# A minibinder on the helices and hairpin of an HxlR regulator

The binder covered a patch of an HxlR family transcriptional regulator from Rhodococcus, made of arginine-rich helices beside a pair of strands joined by a proline-rich hairpin loop. The starting design, a 75-residue minibinder, met this surface mainly with helix 4, flanked by helices 1 and 3.

Target: MAQEGTSKSVDYLQGTDQVTADCCHGGRDAYQWDSREDCEVRQILDRIADKWSLLVIALLDERTLRFGELRREIDGISTRMLTVTLRNLERDGVVQRRMYPEIPPRVEYKLSPLGTTLLSTIQSLVTWTEQHRGAIAQARELFDASTSDVS

Starting binder: PRIFNEEDLEFFDRRFADDFSPEDRAYVRSLLQRYKRASEDDPEAVALFDAAIDAVERGEDIDDPLHVLILYLFN

A model of the two together, with the target as the first chain:
């Protein structure tokens, strides 16, 4: 009882449930999580860091939109960039595409169930930013003042 | 295969929502027809170019047809 259970438990307690097999739960030893091309968690974090992806996800909140509608609501995005953004989000399972072979063709996008859960996380980040806008602005003013040659 | 260059894509981004002149519309149509001829051995691409050209001739927004073209030709 004590010996075999303790020994096996110690092996499995290295990282919770061997989460070291998780591509993003590595220590600094043999794990190079940022060098793994197939790490899904890193790929999703890249989407969050991409402003075009964030805007698309937010615009699809409880809506199904045509490509042209999305493009018109995102100032400054090109047709190519929106196409790439939507393709990446579709590949990640965040949006669902519907194509209707009409004349002219019509393509619609909506959030998947997974995308809806991601939107909730994004909304929490936006809320944090809104709540700390003043502190962020103050920090930026102090930084900009500290880079002045006269000071 | 890359069929659209960046300058042509940027021009498409100024679509009819920005009040394209008849000259702009004629230019877009001729551009689409040139790319259509470059794809003449691919009937699916030809059909997609024709849909975009029809939208231009009707004064309609070409964002949807152009998006489908990029999806098809880019992959």
């Amino acid at each position: 009882m004590a010996q075999e259970g303790t020994s096996k438990s110690v092996d499995y307690l290295q990282g919770t449930d061997q989460v070291t097999a998780d591509c993003c739960h590595g220590g600094r030893d043999a794990y190079q999580w940022d060098s793994r091309e197939d790490c899904e968690v890193r790929q999703i974090l890249d989407r969050i860091a991409d402003k075009w992806s964030l805007l698309v996800i937010a615009l699809l909140d409880e809506r199904t939109l045509r490509f042209g509608e999305l493009r018109r609501e995102i100032d400054g995005i090109s047709t190519r960039m929106l196409t790439v953004t939507l393709r990446n989000l579709e590949r990640d399972g965040v949006v669902q595409r519907r194509m209707y072979p009409e004349i002219p063709p019509r393509v619609e996008y909506k959030l998947s169930p997974l995308g809806t859960t991601l939107l909730s996380t994004i909304q929490s980040l936006v809320t944090w930013t809104e709540q700390h806008r003043g502190a962020i602005a103050q920090a930026r003013e102090l930084f900009d003042a500290s880079t002045s040659d006269v000071s | 295969p890359r069929i659209f260059n960046e300058e042509d894509l940027e021009f498409f981004d100024r679509r009819f929502a920005d009040d394209f002149s008849p000259e702009d519309r004629a230019y877009v149509r001729s551009l689409l027809q040139r790319y259509k001829r470059a794809s003449e051995d691919d009937p699916e691409a030809v059909a997609l170019f024709d849909a975009a050209i029809d939208a231009v001739e009707r004064g309609e927004d070409i964002d949807d047809p152009l998006h489908v073209l990029i999806l098809y030709l880019f992959n």

All structures and binding effects described here were computed, and none was observed experimentally. Each mutant was made from the working design, the best up to that point, and compared with it.

## The binder's loops and the target's hairpin

The first mutant carried E60→Q, in a binder loop where the glutamate had no lasting contact with the target. In summary, the predicted effect was neutral, and it was not kept. The glutamine found no partner either, so the charge here seemed to matter little.

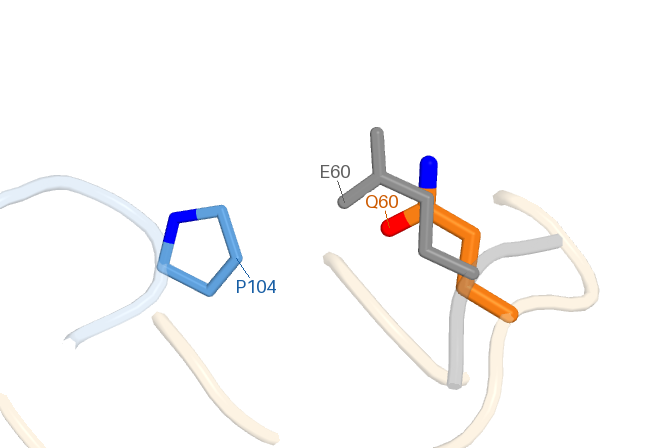
E60→Q near target P104, with the old side chain in gray, the new one in orange and target residues in blue. The close-ups each come from a single predicted structure, whose polar contacts are dashed; the text counts only contacts that most of the models share.

Next came F4→M, at a binder loop residue that stood clear of the target. Predicted binding was essentially unaffected, and the working design stayed. The methionine also remained off the interface, although binder I70 now leaned on target T79 and R80.

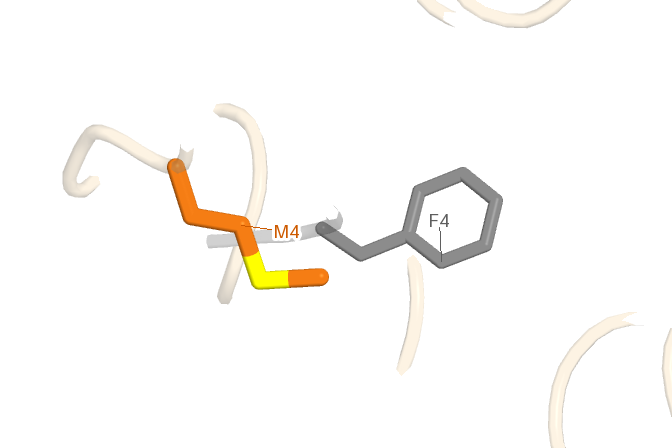
F4→M, with the old binder superimposed on the new pose and no target residue near enough to draw.

In E60→Q/P65→A/V68→L, the free loop glutamate changed along with two residues of binder helix 4: P65, which grazed target P104, and V68, which rested on target M99 and P105. When this mutant was modeled, the complex was stabilized, and it became the working design. Q60 now met target P104, A65 met P105, and L68 added V107 to the valine's partners. Binder A55 also reached P104, and binder D64 hydrogen-bonded to the V107 backbone. A closer fit against the hairpin probably helped, though no single substitution could be credited.

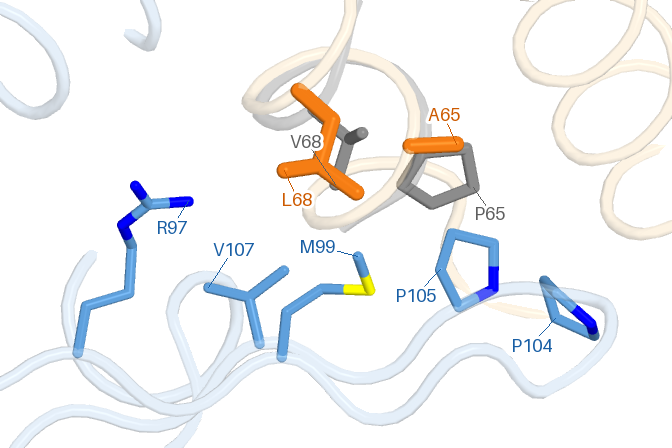
V68→L and P65→A with target R97, M99, P104, P105 and V107.

## Along the target's arginines

F16→P replaced a binder loop phenylalanine that lay against target R71 and R72. With it, predicted binding held steady, and it was not adopted. The proline made no persistent contact, and binder D63 stopped packing on R71, which suggested that this packing was dispensable.

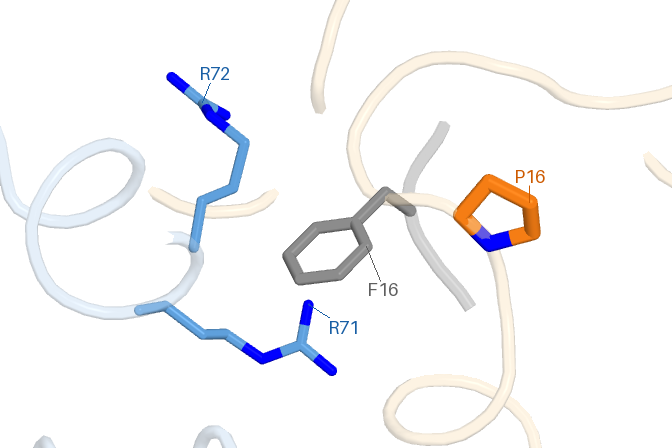
F16→P beside target R71 and R72.

D13→N/D63→V/D64→I changed three binder aspartates. D13 had touched target S78 and made hydrogen bonds involving R71 and the T79 backbone. D63 had lain on target F67 and G68 and formed a salt bridge with R71, while D64 paired with R66 and bonded to the backbone of G68 and V107. The mutant was predicted to perform far worse than the working design and was dropped. No reliable bound arrangement emerged. Removing so much negative charge opposite a basic surface was the likely cause, but the individual contributions could not be separated.

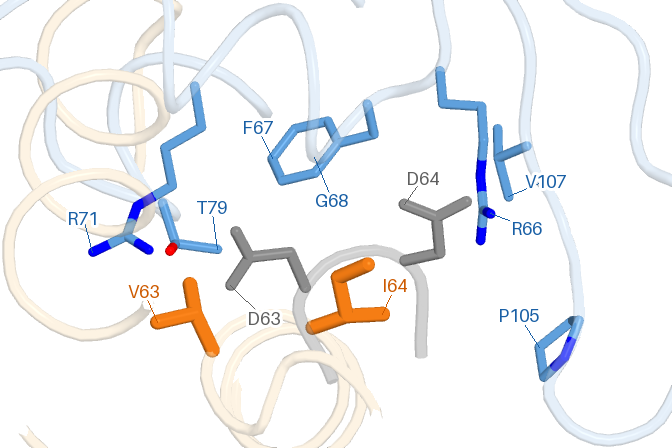
D64→I and D63→V, superimposed on the earlier design's pose, with target R66, F67, G68, R71, T79, P105 and V107.

## Helices 3 and 4 at the nonpolar patches

A51→D altered an alanine in binder helix 3 that sat against target P105. The prediction amounted to a setback, so the alanine stayed. The aspartate still touched P105, where a proline ring offers a carboxylate nothing to make up for lost water, and that probably explained the cost. Farther off, binder D13 left target R71, S78 and T79 for a salt bridge with R80, which binder F12 also engaged.

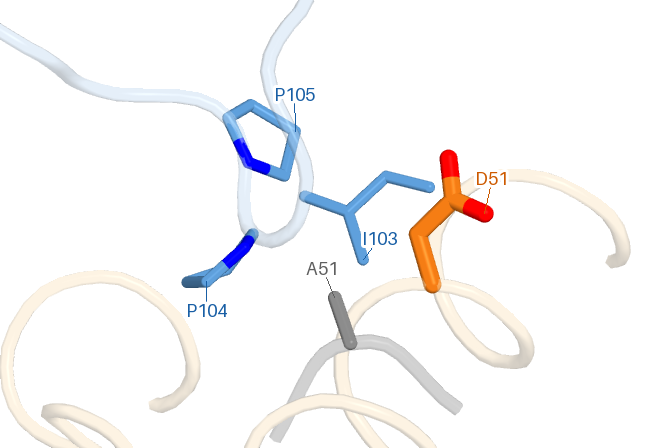
A51→D facing target I103, P104 and P105.

F74→M was examined at the end of binder helix 4, where the phenylalanine leaned on target R80. Predicted binding was enhanced, and the substitution joined the working design. The methionine lay instead against target V84 and R87, while binder I70 lost touch with T79. A flexible, unbranched side chain plausibly followed this stretch of target helix better than a rigid ring.

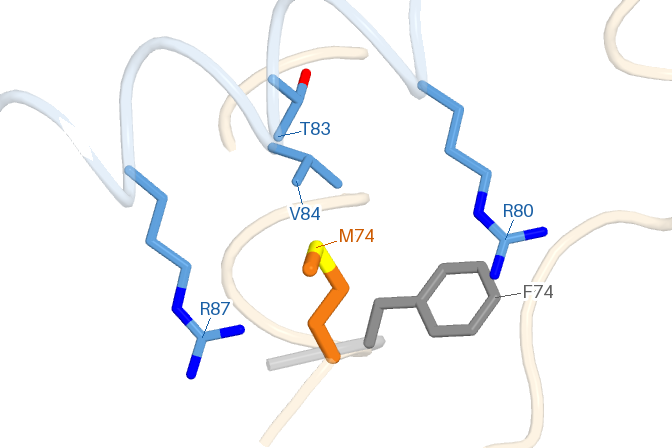
F74→M among target R80, T83, V84 and R87.

## Helix 1 and the loop that follows

F16→P was tried again on this new background, where the binder's phenylalanine still lay on target R71 and R72. The modeled complex was about as stable as before, and the substitution was set aside. Once more the proline gave up both contacts at no apparent cost.

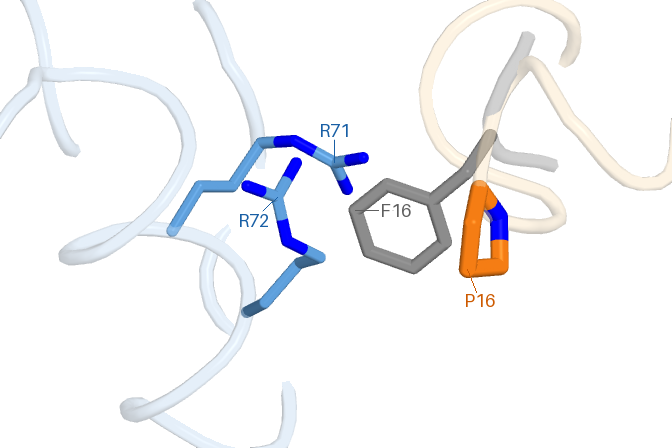
F16→P next to target R71 and R72.

D13→L replaced a helix 1 aspartate that formed a salt bridge with target R71, touched S78 and hydrogen-bonded to both the backbone and side chain of T79. With this substitution, predicted binding weakened sharply, and it was discarded. The leucine merely rested on T79. Elsewhere, binder D61 switched from target R72 to R66, binder F16 left R72 and binder Q60 left P104. Leucine has about the shape of aspartate but neither its charge nor its hydrogen-bond acceptors, so polar chemistry appeared to be what this site needed.

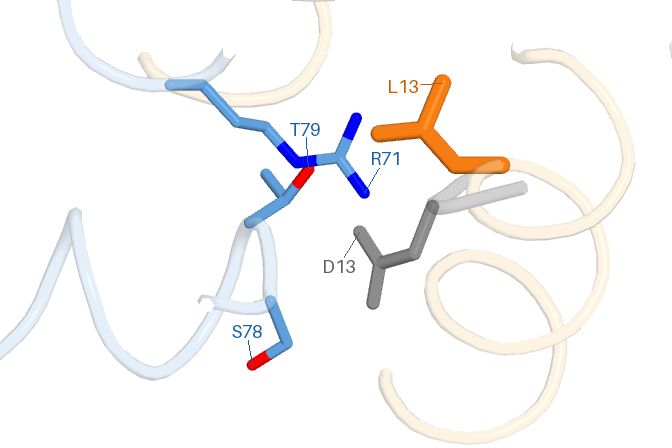
D13→L with target R71, S78 and T79.

E6→H changed a binder glutamate that by then only brushed target R80. The mutant was predicted to perform on par with the working design and was not retained. The histidine made no lasting contact. Binder D13 traded target S78 and T79 for a salt bridge with R80, binder F12 formed a backbone hydrogen bond with R80, and binder R15 reached G76. Helix 1 seemed to have alternative, comparably good ways of docking.

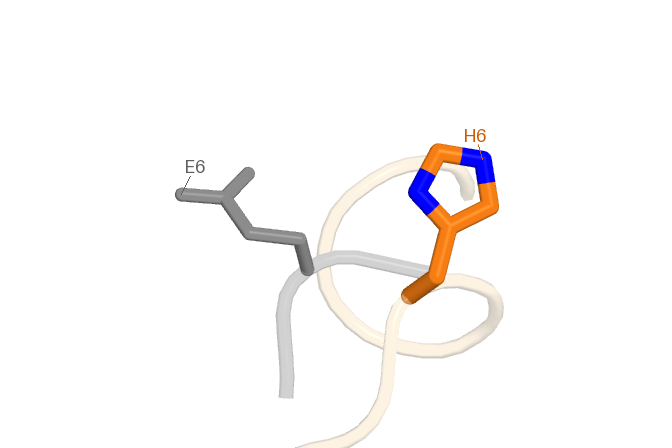
E6→H, with the old binder overlaid on the new pose and no target residue within drawing range.

In A17→G/D18→G/L73→E, only binder D18 had been engaged, through a salt bridge with target R72. Overall the predicted change was neutral, and the working design stood. None of the new residues held on to the target. Binder F16 and D61 lost target R72 and Q60 lost P104, while binder F16, A47 and L48 gained F67, P101 and M99, respectively. Gains and losses may have canceled.

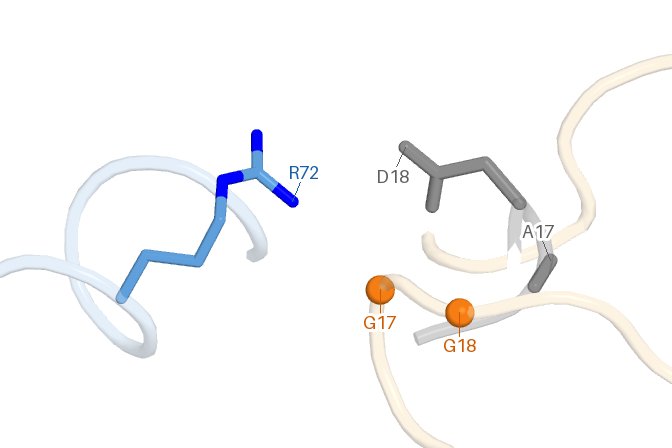
D18→G and A17→G near target R72.

F4→M/E10→A/F16→P combined two binder positions that were off the interface with the phenylalanine lying on target R71 and R72. Predicted binding was enhanced, and all three substitutions were carried forward. None of the new side chains made steady contact, but binder F12 and D13 engaged target R80, D13 released S78 and T79, and binder I70 regained T79. A similar helix 1 shift had accompanied a neutral result and a setback, so it hardly explained the gain. Alanine may have favored the helix, but E10→A was never tested alone, and the other two had been neutral singly on earlier backgrounds.

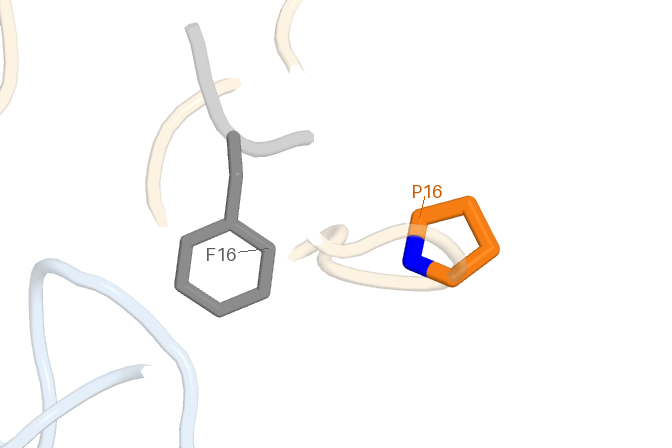
F16→P, with the old binder placed on the new pose and no target residue close enough to show.

## Helices 3 and 4 across the center and rim

D54→N/D63→E/D64→E neutralized a binder aspartate lying on target I103 and lengthened two others. D63 had rested on target F67 and G68 and paired with R71 and R72; D64 had paired with R66, touched R106 and V107 and bonded to the V107 backbone. When modeled, the complex was destabilized, and the mutant was dropped. N54 stayed on I103, and E64 kept its salt bridge and backbone bond while trading R106 for P105, but E63 retained only R71. Aspartate's shorter reach may have suited position 63, although the substitutions were not separated.

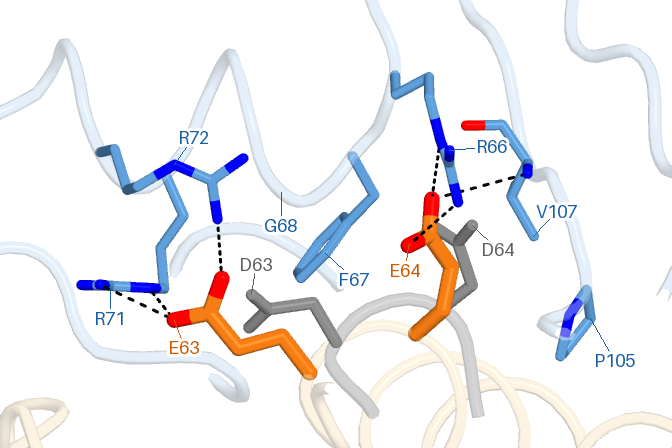
D64→E and D63→E with target R66, F67, G68, R71, R72, P105 and V107.

A51→L/A55→I/I70→T enlarged the binder alanines facing target P105 and P104 and shrank the isoleucine covering T79 and T83. With these substitutions, predicted binding weakened greatly, and none was kept. L51 and I55 touched the same prolines, while T70 hydrogen-bonded to T83 but lost T79. Binder L9 came off target R80, and binder D64 lost R106 and exchanged its V107 backbone bond for one to G68. Added bulk may have wedged helix 3 away from the hairpin, or the threonine may have left too little nonpolar cover.

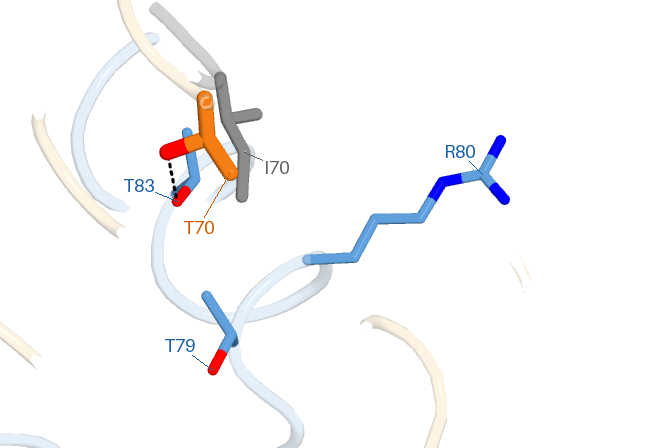
I70→T beside target T79, R80 and T83.

L73→E, now on its own, replaced a leucine in binder helix 4 that had no stable contact with the target. The mutant was predicted to outperform the working design and took its place. The glutamate made no direct contact either. Binder P16, A47 and L48 gained target R71, P101 and Y100, respectively, while binder Q60 left P104 and D64 stopped packing on R106 and V107. These shifts gave no clear explanation. Extra negative charge may have complemented the basic target, a benefit perhaps masked earlier by the accompanying glycines.

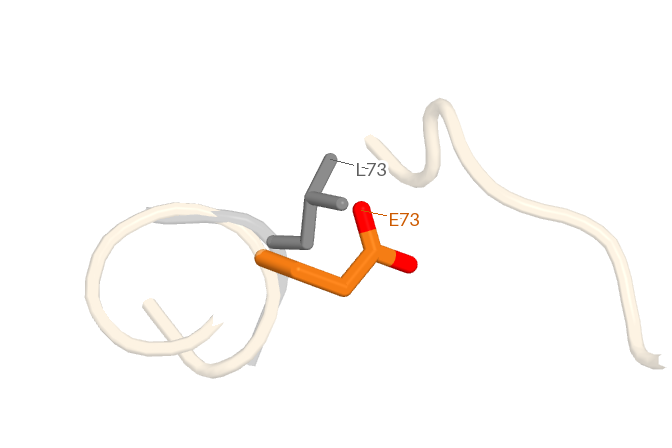
L73→E, with no target residue near enough to appear.

R58→Q changed an arginine in binder helix 3 that lay against target I103. The predicted result was a neutral change, and the arginine stayed. The glutamine only skimmed I103, but binder Q60 moved in against it, perhaps compensating.

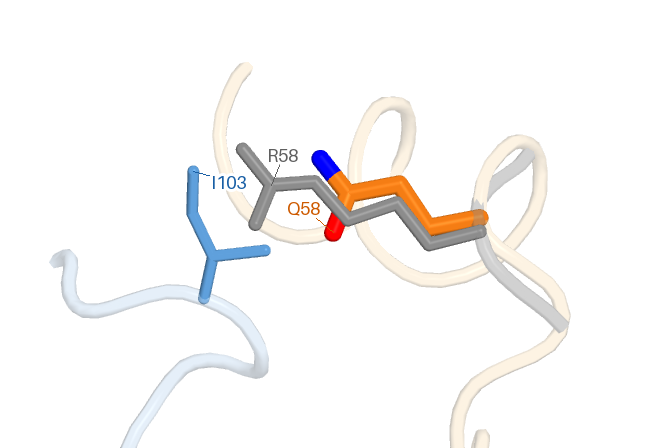
R58→Q next to target I103.

H67→Y was examined in the middle of binder helix 4, where the histidine nestled among target F67, T83, V107 and Y109 and hydrogen-bonded to T83 and Y109. Predicted binding was greatly diminished, and the substitution was rejected. The tyrosine kept the same neighbors but lost the bond to T83. Binder A47, L48 and A51 lost contacts with target Y100 or P101, while binder F12 and R15 gained T79 and G76. The larger ring probably could not bridge both hydroxyls and displaced the binder.

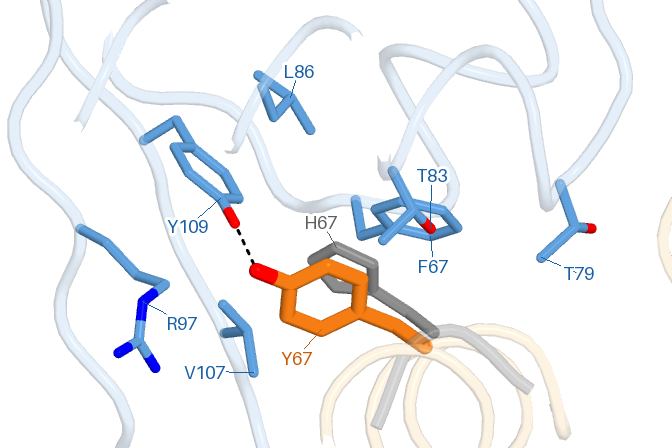
H67→Y surrounded by target F67, T79, T83, L86, R97, V107 and Y109.

## What the target wants from a binder

The best design carried F4→M/E10→A/F16→P/E60→Q/P65→A/V68→L/L73→E/F74→M. It was predicted to bind far better than the start, with a confidently modeled interface.

Final binder: PRIMNEEDLAFFDRRPADDFSPEDRAYVRSLLQRYKRASEDDPEAVALFDAAIDAVERGQDIDDALHLLILYEMN

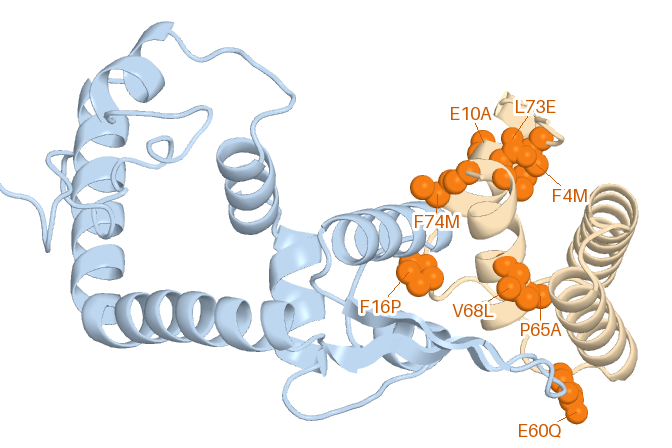
The whole final complex, with the target in pale blue, the binder in pale orange and side chains that differ from the start as orange spheres.

The predictions favored a histidine at binder position 67, bridging target T83 and Y109, within a nonpolar stripe on helix 4: L68 on target P105 and V107, I70 on T83, L71 on T83 and R97, and M74 on V84 and R87. Of that stripe, only M74 was tested singly.

Around this core they favored aspartates opposite the target's arginines, with binder D13 on R80, D61 on R72, D63 on R71 and R72, and D64 on R66. The evidence was clearest for D13, since D63 and D64 were changed only in groups. Against the hairpin prolines, small nonpolar residues at binder positions 51 and 55 fared best. Binder positions 6, 16 and 58 tolerated the substitutions tried, and glutamate was preferred to leucine at 73, off the interface.

The changes to avoid, by these predictions, were tyrosine at 67, leucine at 13 and aspartate at 51. Group results also argued against neutralizing or lengthening the helix 4 aspartates, and against enlarging the helix 3 alanines while making position 70 polar.